# Mutating a minibinder against a Chloroflexota dienelactone hydrolase domain protein

The target is a dienelactone hydrolase domain-containing protein from Chloroflexota, and the sequence here may be one domain of it.

Target sequence: MLSIKRTGDHPEPAPEGEVGEGVCLETSRGDIHCLLHRAPEPNGAALLLAVGARGGFGGPADGLYPQLAEELAAEGFSSLRFEYRQANQLDECVLDALAAVSYLNSLGCGRIGVVGHSFGGAVALSAARYTKVIAAAVTLASQTHGAEDVVLLAPRPLLIVHGEEDVRLPVDCAHQIFDWAFEPKEKVLYPGAGHGLRECRQELLDLLRQWLPEKLLRLERQRA

Starting minibinder, 88 residues: SLLFDLTEEQARLFLRKMIQVIEKLIKKYGGDSNEQIVDRALDDSSGKVAFNWMKENKALVKALAEDEAAKVKSPRVVDVFRKIVAKL

Structure prediction before any mutation:
């Protein structure tokens, strides 16, 4: 039985050229290297940003993740970007994500939007099965393998994003994940975009900056 | 894959997904026999996801399937669902 226990954390230097505070998560299965984008006035919600199968801190759309993280920090959302201990090993990467959720929760972030690109979409949806702290999920050009647990996401909101010109993971992947999910769910397809979503970078940034705060703060519920 | 115990609530969602698939297929293929609807459900993308889970969790299906069936108004949907459960 695979399990992970977070046993501590400590600051470390961020990699050269990266933004965010370097944080090392100490776990029973090894260290997880993270970049924390700390909100100066936290609102109790956060983002967890999962990359593709190659690992690292890069992510989609030529720096979408650090830009989204920094912009939403101004609105009170801390964000965590994390490097997989064993990239492309789905079960291990889900444990990494769960340790990262635990860390964000320990900082007072009780509602987390998980965002995953490609392989990271499967990581995001699989992690959501194991914790209620994940309050919303976004998939960006996600694979179907490992995403079947999206059946268990509801009633938490789902946003599926895919490029219609994606030749690595056809847009049918988005249609299948959408069909597997229960409501509430949304699907946004970008006609000229490929797997990296570079061609829709600004539209995608605008979408996520609107959707994530709306779902994580539950403005409609707060007004009722 | 990860080996975590499934909760009863999670199990009910997979069973409800199968029922939803059956409802969709009856609406689309109402002229088919119930046996033909079973075949379509097991070939459907969402139906495959639900049925694969059911095959790996037969004890939970046995415990919960009739509770979920009791919530369904359509006798035809219930009959198709029971036929699918019987294939386990």
């Amino acid at each position: 039985m695979l399990s992970i226990k977070r046993t501590g954390d400590h600051p470390e230097p961020a990699p050269e050229g990266e933004v965010g505070e370097g944080v090392c998560l100490e776990t029973s299965r090894g260290d997880i290297h993270c970049l924390l984008h700390r909100a100066p006035e936290p609102n109790g919600a956060a983002l967890l940003l999962a990359v593709g199968a190659r690992g690292g801190f890069g992510g989609p759309a030529d720096g979408l993740y650090p830009q989204l993280a920094e912009e939403l920090a101004a609105e009170g959302f801390s964000s965590l970007r994390f490097e997989y201990r064993q990239a492309n090993q789905l079960d291990e990467c889900v444990l990494d994500a769960l340790a990262a959720v635990s860390y964000l929760n320990s900082l007072g972030c009780g509602r987390i939007g998980v965002v995953g690109h490609s392989f990271g979409g499967a990581v995001a949806l699989s992690a959501a099965r194991y914790t209620k702290v994940i309050a919303a999920a976004v998939t960006l050009a996600s694979q179907t393998h490992g995403a079947e647990d999206v059946v268990l996401l509801a009633p938490r909101p789902l946003l599926i994003v895919h490029g219609e010109e994606d030749v690595r993971l056809p847009v049918d992947c988005a249609h299948q994940i959408f069909d597997w999910a229960f409501e509430p769910k949304e699907k946004v397809l970008y006609p000229g975009a490929g797997h990296g979503l570079r061609e829709c970078r600004q539209e995608l940034l605008d979408l996520l900056r609107q959707w994530l705060p709306e779902k994580l703060l539950r403005l409609e519920r707060q007004r009722a | 894959s990860l080996l975590f115990d499934l909760t009863e609530e999670q199990a009910r969602l997979f069973l409800r997904k199968m029922i939803q698939v059956i409802e969709k297929l009856i609406k689309k293929y109402g002229g088919d026999s119930n046996e033909q609807i079973v075949d379509r459900a097991l070939d459907d993308s969402s139906g495959k996801v639900a049925f694969n889970w059911m095959k790996e969790n037969k004890a939970l299906v046995k415990a919960l399937a009739e509770d979920e069936a009791a919530k369904v108004k359509s006798p035809r949907v219930v009959d198709v669902f029971r036929k699918i459960v019987a294939k386990l």

The target site includes the N-terminal residues M1 to S3 and nearby D91, V94, L95, R129 and Y130. It continues across E148, D149, V151 and L152 to Q176 and the stretch from D179 to F182. The binder meets it mainly with its N-terminal loop, helix 1 and helix 3.

All structures and binding outcomes here are computed predictions, and none comes from an experiment. Each candidate is made from the running best, initially the starting design, and compared with it.

## F4Y and K17L

Binder F4, in the N-terminal loop, rests on target Y130. Binder K17, in helix 1, hydrogen-bonds to the target backbone at D179, W180 and A181 and lies against F182. What do F4Y and K17L do together?

The candidate is predicted to bind more weakly. Y4 still meets Y130, but L17 only grazes the target, and binder S46 loses its bond to the D179 backbone. Leucine's side chain cannot donate hydrogen bonds, making K17L the likelier cause.

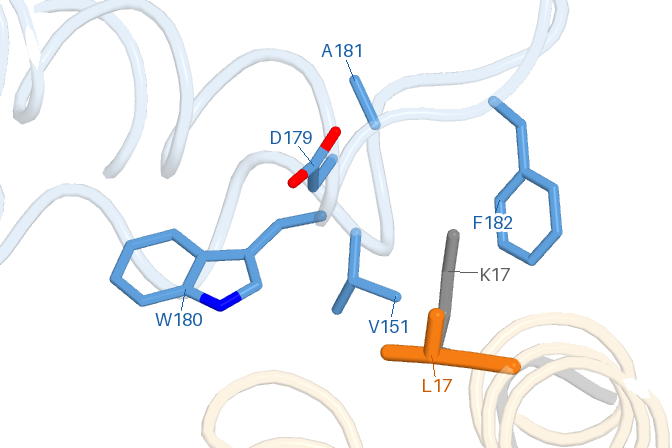
K17L beside target V151, D179, W180, A181 and F182, with the old side chain gray, the new one orange and target residues blue. In every panel, a dashed line is a polar contact in that particular model; the text goes by what most predictions agree on, which may be fewer bonds.

## F4Y and S46A

Binder F4 touches target Y130, while S46, in helix 3, hydrogen-bonds to the side chain and backbone of target D179. How does F4Y fare alongside S46A?

Predicted binding is improved, and both mutations carry forward. Y4 makes no lasting contact in this model, and A46 just brushes D179 and W180. The contacts do not explain the gain, though alanine may help by stabilizing the helix.

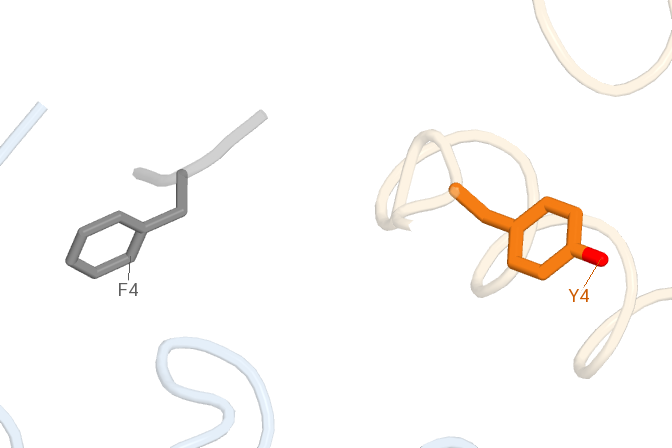
F4Y, with the old binder laid onto the new pose.

## W53R

Binder W53, in helix 3, has no consistent partner on the target. What follows from W53R?

Predicted affinity increases, and the mutation joins the running best. R53 forms a salt bridge with target D149, and binder L3 now meets target Y130. The new charge pair probably outweighs any repulsion from nearby target R129.

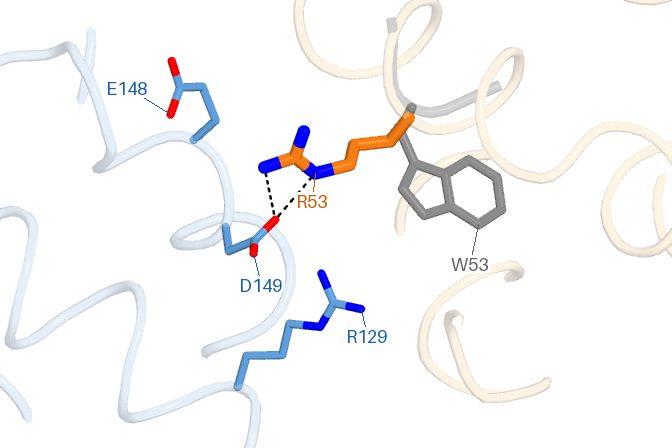
W53R with target R129, E148 and D149.

## L2V, A46V and V49K

Binder L2 pairs backbone to backbone with target L2 and contacts D91, V94 and Y130. Binder A46 and V49 lie against target W180, with V49 also reaching E148. What happens with L2V, A46V and V49K?

The predicted effect is strongly negative, and no reliable binding pose emerges. Larger side chains may crowd W180, but the three mutations cannot be separated.

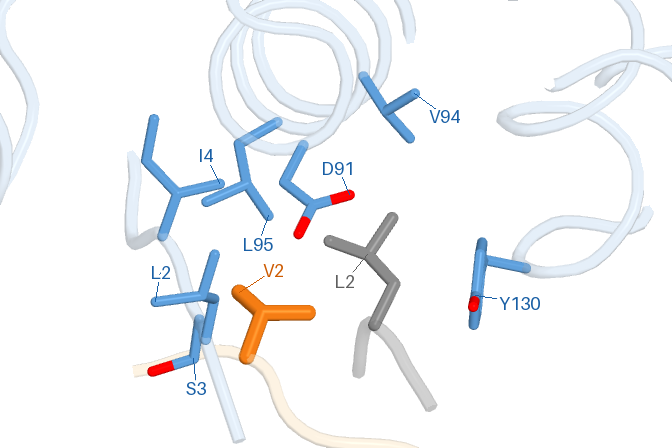
L2V laid onto the earlier pose, with target L2, D91, V94, L95 and Y130.

## D44N and V49E

Binder loop residue D44 sits near the like-charged target D179, and V49 covers target E148 and W180. How do D44N and V49E affect the prediction?

Predicted affinity decreases sharply. N44 has no stable contact, while E49 keeps valine's partners but brings a negative charge beside E148. That repulsion is a plausible cause, although neither mutation is tested alone.

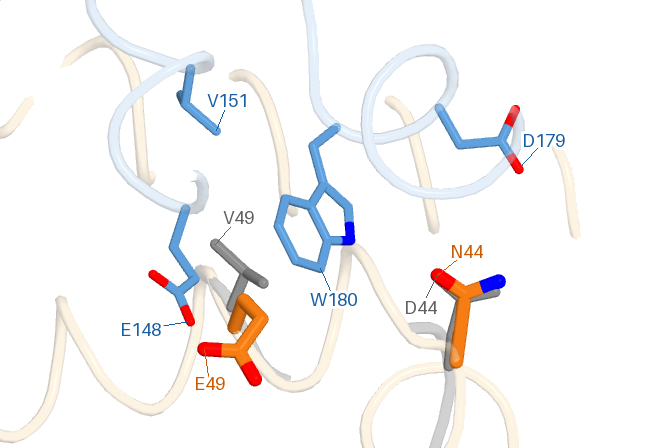
V49E and D44N with target E148, V151, D179 and W180.

## Y4E

In the running best, binder Y4 hydrogen-bonds through its backbone to target R129. Does Y4E matter?

Predicted binding is essentially unchanged, so Y4 stays. E4 makes the same backbone bond, which suggests that the side chain contributes little here.

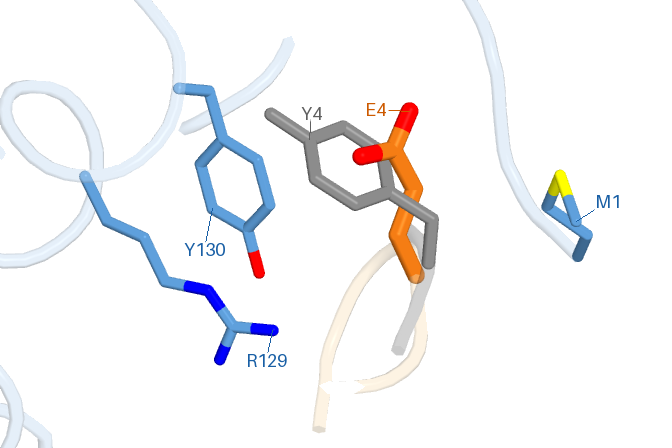
Y4E with target M1, R129 and Y130.

## L3M, K17V and R53H

Binder L3 touches target Y130, K17 bonds to the target backbone from D179 to A181, and R53 pairs with target D149. What comes of L3M, K17V and R53H?

The candidate underperforms badly in silico and cannot be placed on the target with confidence. Valine cannot make lysine's hydrogen bonds, and histidine is shorter than arginine and mostly neutral, so two polar anchors may be lost at once.

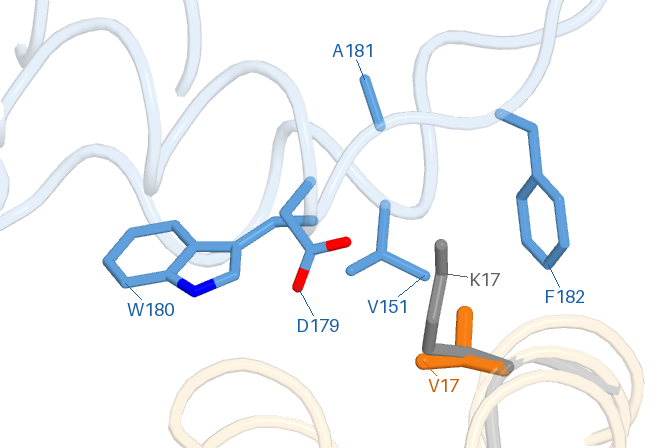
K17V laid onto the earlier pose, with target V151 and D179 to F182.

## L2R

Besides its backbone pairing, binder L2 nestles against target D91, V94 and Y130. What does L2R do?

Predicted affinity stays about level, and leucine is retained. R2 only skims target M1 and Y130, but binder L3 gains contact with target V94. The loop seems able to compensate with a neighboring leucine.

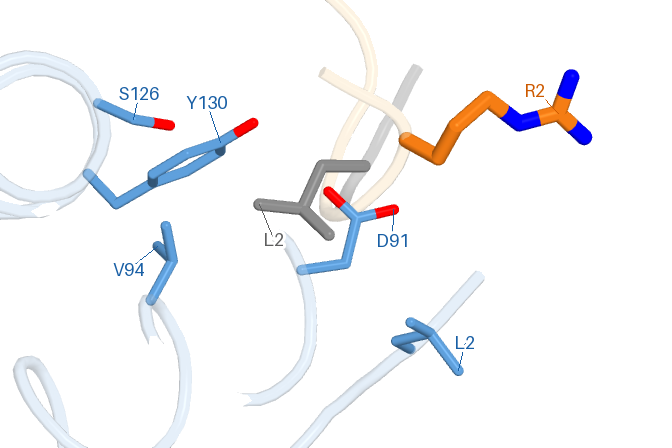
L2R with target L2, D91, V94, S126 and Y130.

## K17R, S45L and A46H

Binder K17 holds the target backbone around W180. In helix 3, binder S45 hydrogen-bonds to target Q176 and W180, and binder A46 rests on W180. How do K17R, S45L and A46H fare?

Predicted binding is greatly reduced, leaving no trustworthy pose. Each mutation adds bulk near W180, so crowding is a reasonable inference, as is the loss of serine's bonds.

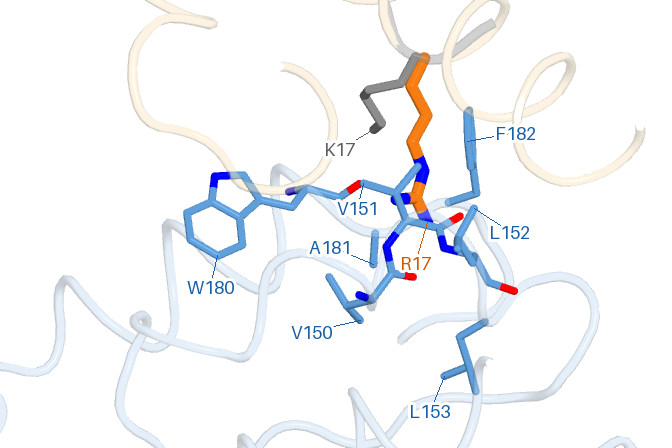
K17R laid onto the earlier pose, with target V151, L152, W180, A181 and F182.

## L6F, Q20G and R53Q

Binder L6 lightly touches target R129 and L152, Q20 lies on target F182, and R53 pairs with target D149. What is expected of L6F, Q20G and R53Q?

This candidate is predicted to bind far more weakly, and its placement is uncertain. Glycine may loosen helix 1, and glutamine cannot form a salt bridge, but each mutation's share is unknown.

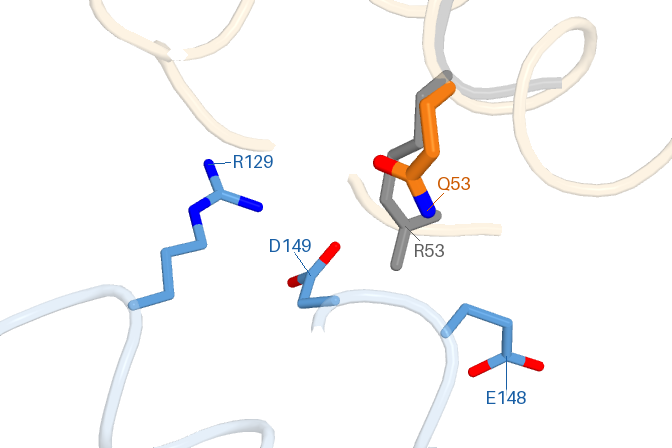
R53Q laid onto the earlier pose, with target R129, E148 and D149.

## L2P, K17R and D44T

Binder L2 pairs with the target's N-terminal backbone, K17 bonds to target D179 through A181, and D44 lies near target D179. What results from L2P, K17R and D44T?

Predicted affinity decreases steeply, and the pose shifts. P2 and T44 have no lasting contacts, while R17 keeps the backbone bonds but nears the positive target K185. Binder Q10 and L13 leave target L152, and Q10 loses its bond to target R129.

New contacts, including a salt bridge from binder E56 to R129, apparently fail to compensate. Proline's missing backbone NH and arginine's greater size may both contribute.

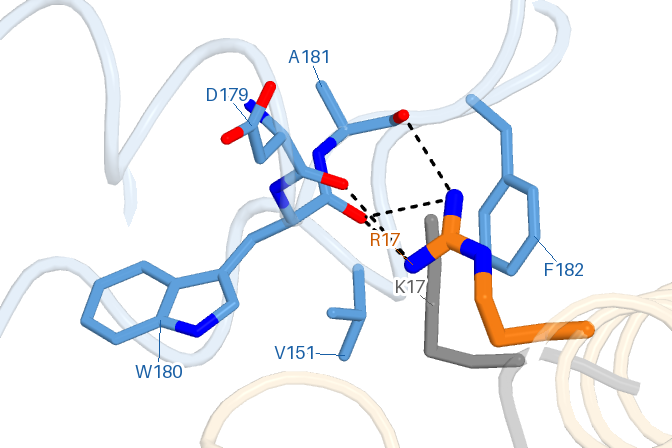
K17R with target V151 and D179 to F182.

## A46T

The methyl group of binder A46 sits against target W180. What does A46T change?

The predicted effect is large and negative. T46 still touches W180, but binder K17 loses its bond to target D179, and binder L2 leaves target V94 and Y130. Threonine's branched side chain probably fits poorly here, disturbing even distant contacts.

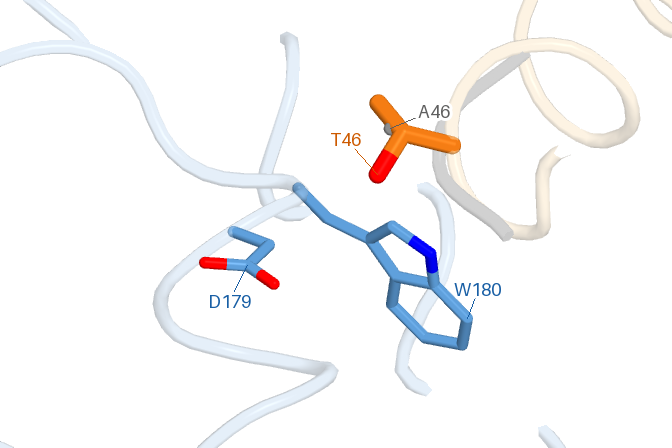
A46T with target D179 and W180.

## L3S, D5Q and F14V

Binder L3 contacts target Y130, D5 grazes target R129, and F14, in helix 1, covers target V151 and L152. How do L3S, D5Q and F14V perform?

The candidate outperforms the running best in silico, and all three mutations carry forward. Binder S3 touches target M1 and makes backbone hydrogen bonds to R129 and Y130, while Q5 and V14 make only slight contact.

Binder L6, R16 and V49 gain packing against target L152, F182 and V151, respectively. Smaller side chains may let the binder settle closer, though no single mutation can take the credit.

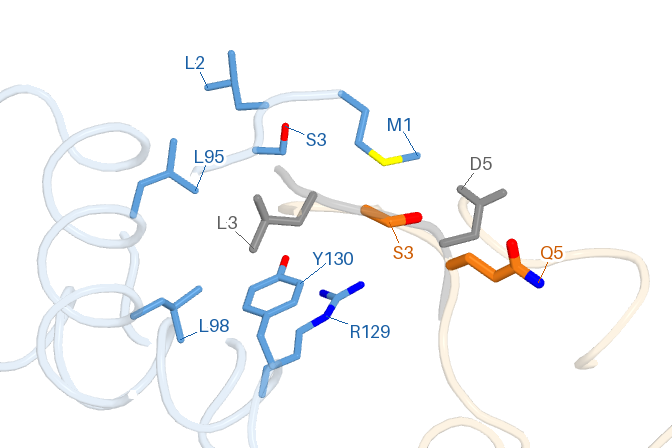
L3S and D5Q with target M1, L2, S3, L95, L98, R129 and Y130.

## L2V, R16M and S45Y

Binder L2 now contacts target L2, D91, V94, L95 and Y130. Binder R16 lies on target F182, and S45 bonds to target Q176 and W180. What do L2V, R16M and S45Y bring?

Predicted binding is much reduced. V2 keeps the backbone pairing but loses D91 and V94, and M16 still meets F182. Y45 leans on W180 without serine's hydrogen bonds, and binder V49 loses target V151. Since position 2 tolerated arginine, S45Y is the leading suspect.

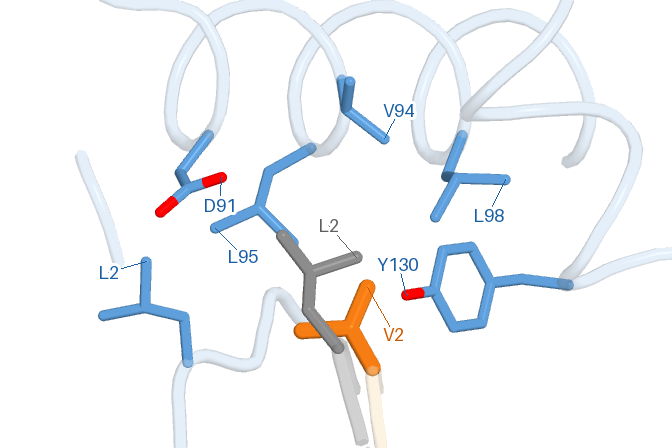
L2V with target L2, D91, V94, L95, L98 and Y130.

## S45F

Binder S45 hydrogen-bonds to target Q176 and W180. What does S45F do alone?

The candidate is predicted to bind much more weakly. F45 touches both residues but bonds to neither, and binder V49 again loses target V151. An aromatic ring appears to be a poor substitute for a small polar group here.

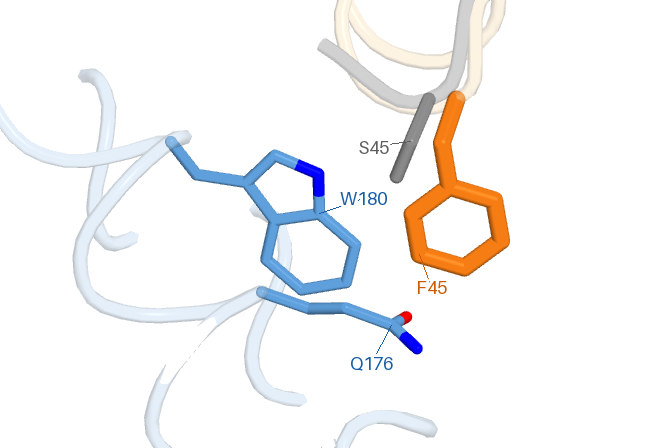
S45F with target Q176 and W180.

## Q5E, R16Q and V80T

Binder Q5 brushes target R129, R16 rests on target F182, and V80, in binder helix 5, has no regular target contact. What is the effect of Q5E, R16Q and V80T?

Predicted binding is about the same, and none is kept. The contacts are also unchanged. Q16 still lies on F182, suggesting that this contact needs no positive charge.

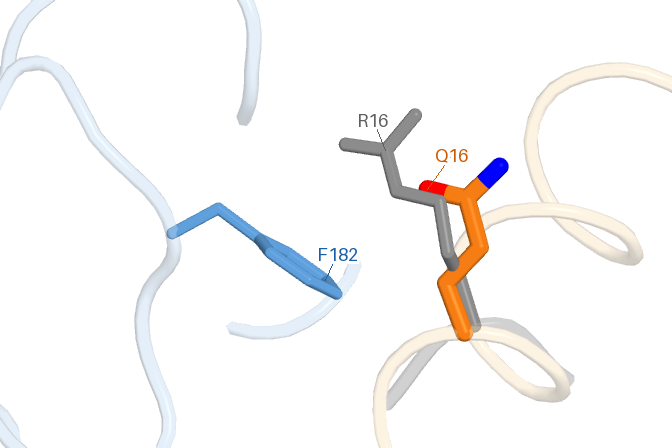
R16Q with target F182.

## S1Q

Binder S1 touches target M1 and S3. How does S1Q compare?

The predicted effect is roughly neutral, so serine remains. Q1 touches the same residues, probably because the chain end has room for a longer side chain.

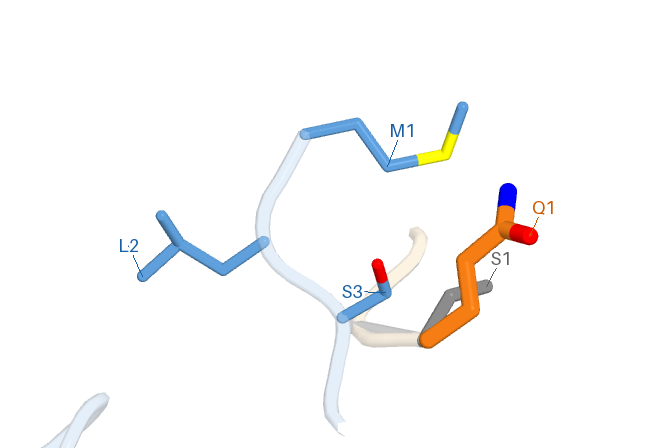
S1Q with target M1, L2 and S3.

## What this target wants from a binder

The best design overall carries L3S, F4Y, D5Q, F14V, S46A and W53R. It is predicted to bind far more tightly than the start, with a confidently modelled interface.

Final sequence: SLSYQLTEEQARLVLRKMIQVIEKLIKKYGGDSNEQIVDRALDDSAGKVAFNRMKENKALVKALAEDEAAKVKSPRVVDVFRKIVAKL

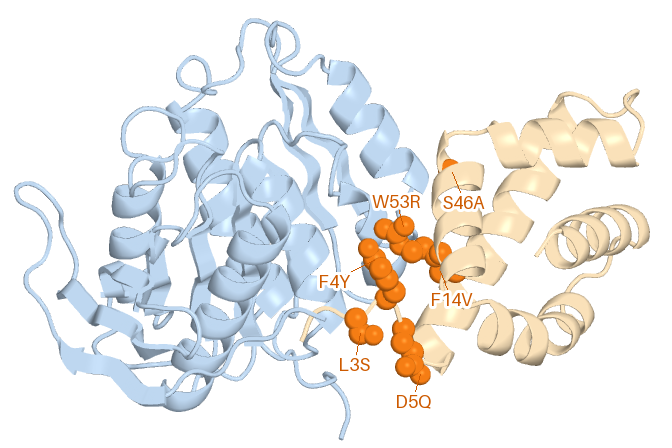
The final complex, with the target pale blue, the binder pale orange and side chains that differ from the start as orange spheres.

The predictions favor a close fit around target W180. On the binder, that means lysine at 17 to bond with the target backbone, serine at 45 to bond with Q176 and W180, alanine at 46 and a compact nonpolar residue such as valine at 49. They also favor arginine at 53, opposite target D149.

Binder L6, Q10, L13, R16 and Q20 supply packing across target L152 and F182. The N-terminal loop attaches through backbone bonds and the packing of binder L2, and positions 1, 2, 4, 5 and 16 each tolerate at least one alternative.

The predictions most directly disfavor an aromatic ring at 45 and a branched residue at 46. Replacing K17, putting a charge at 49, removing the charge at 53, or placing proline at 2 or glycine at 20 also looks unfavorable, though that evidence comes only from combined mutations.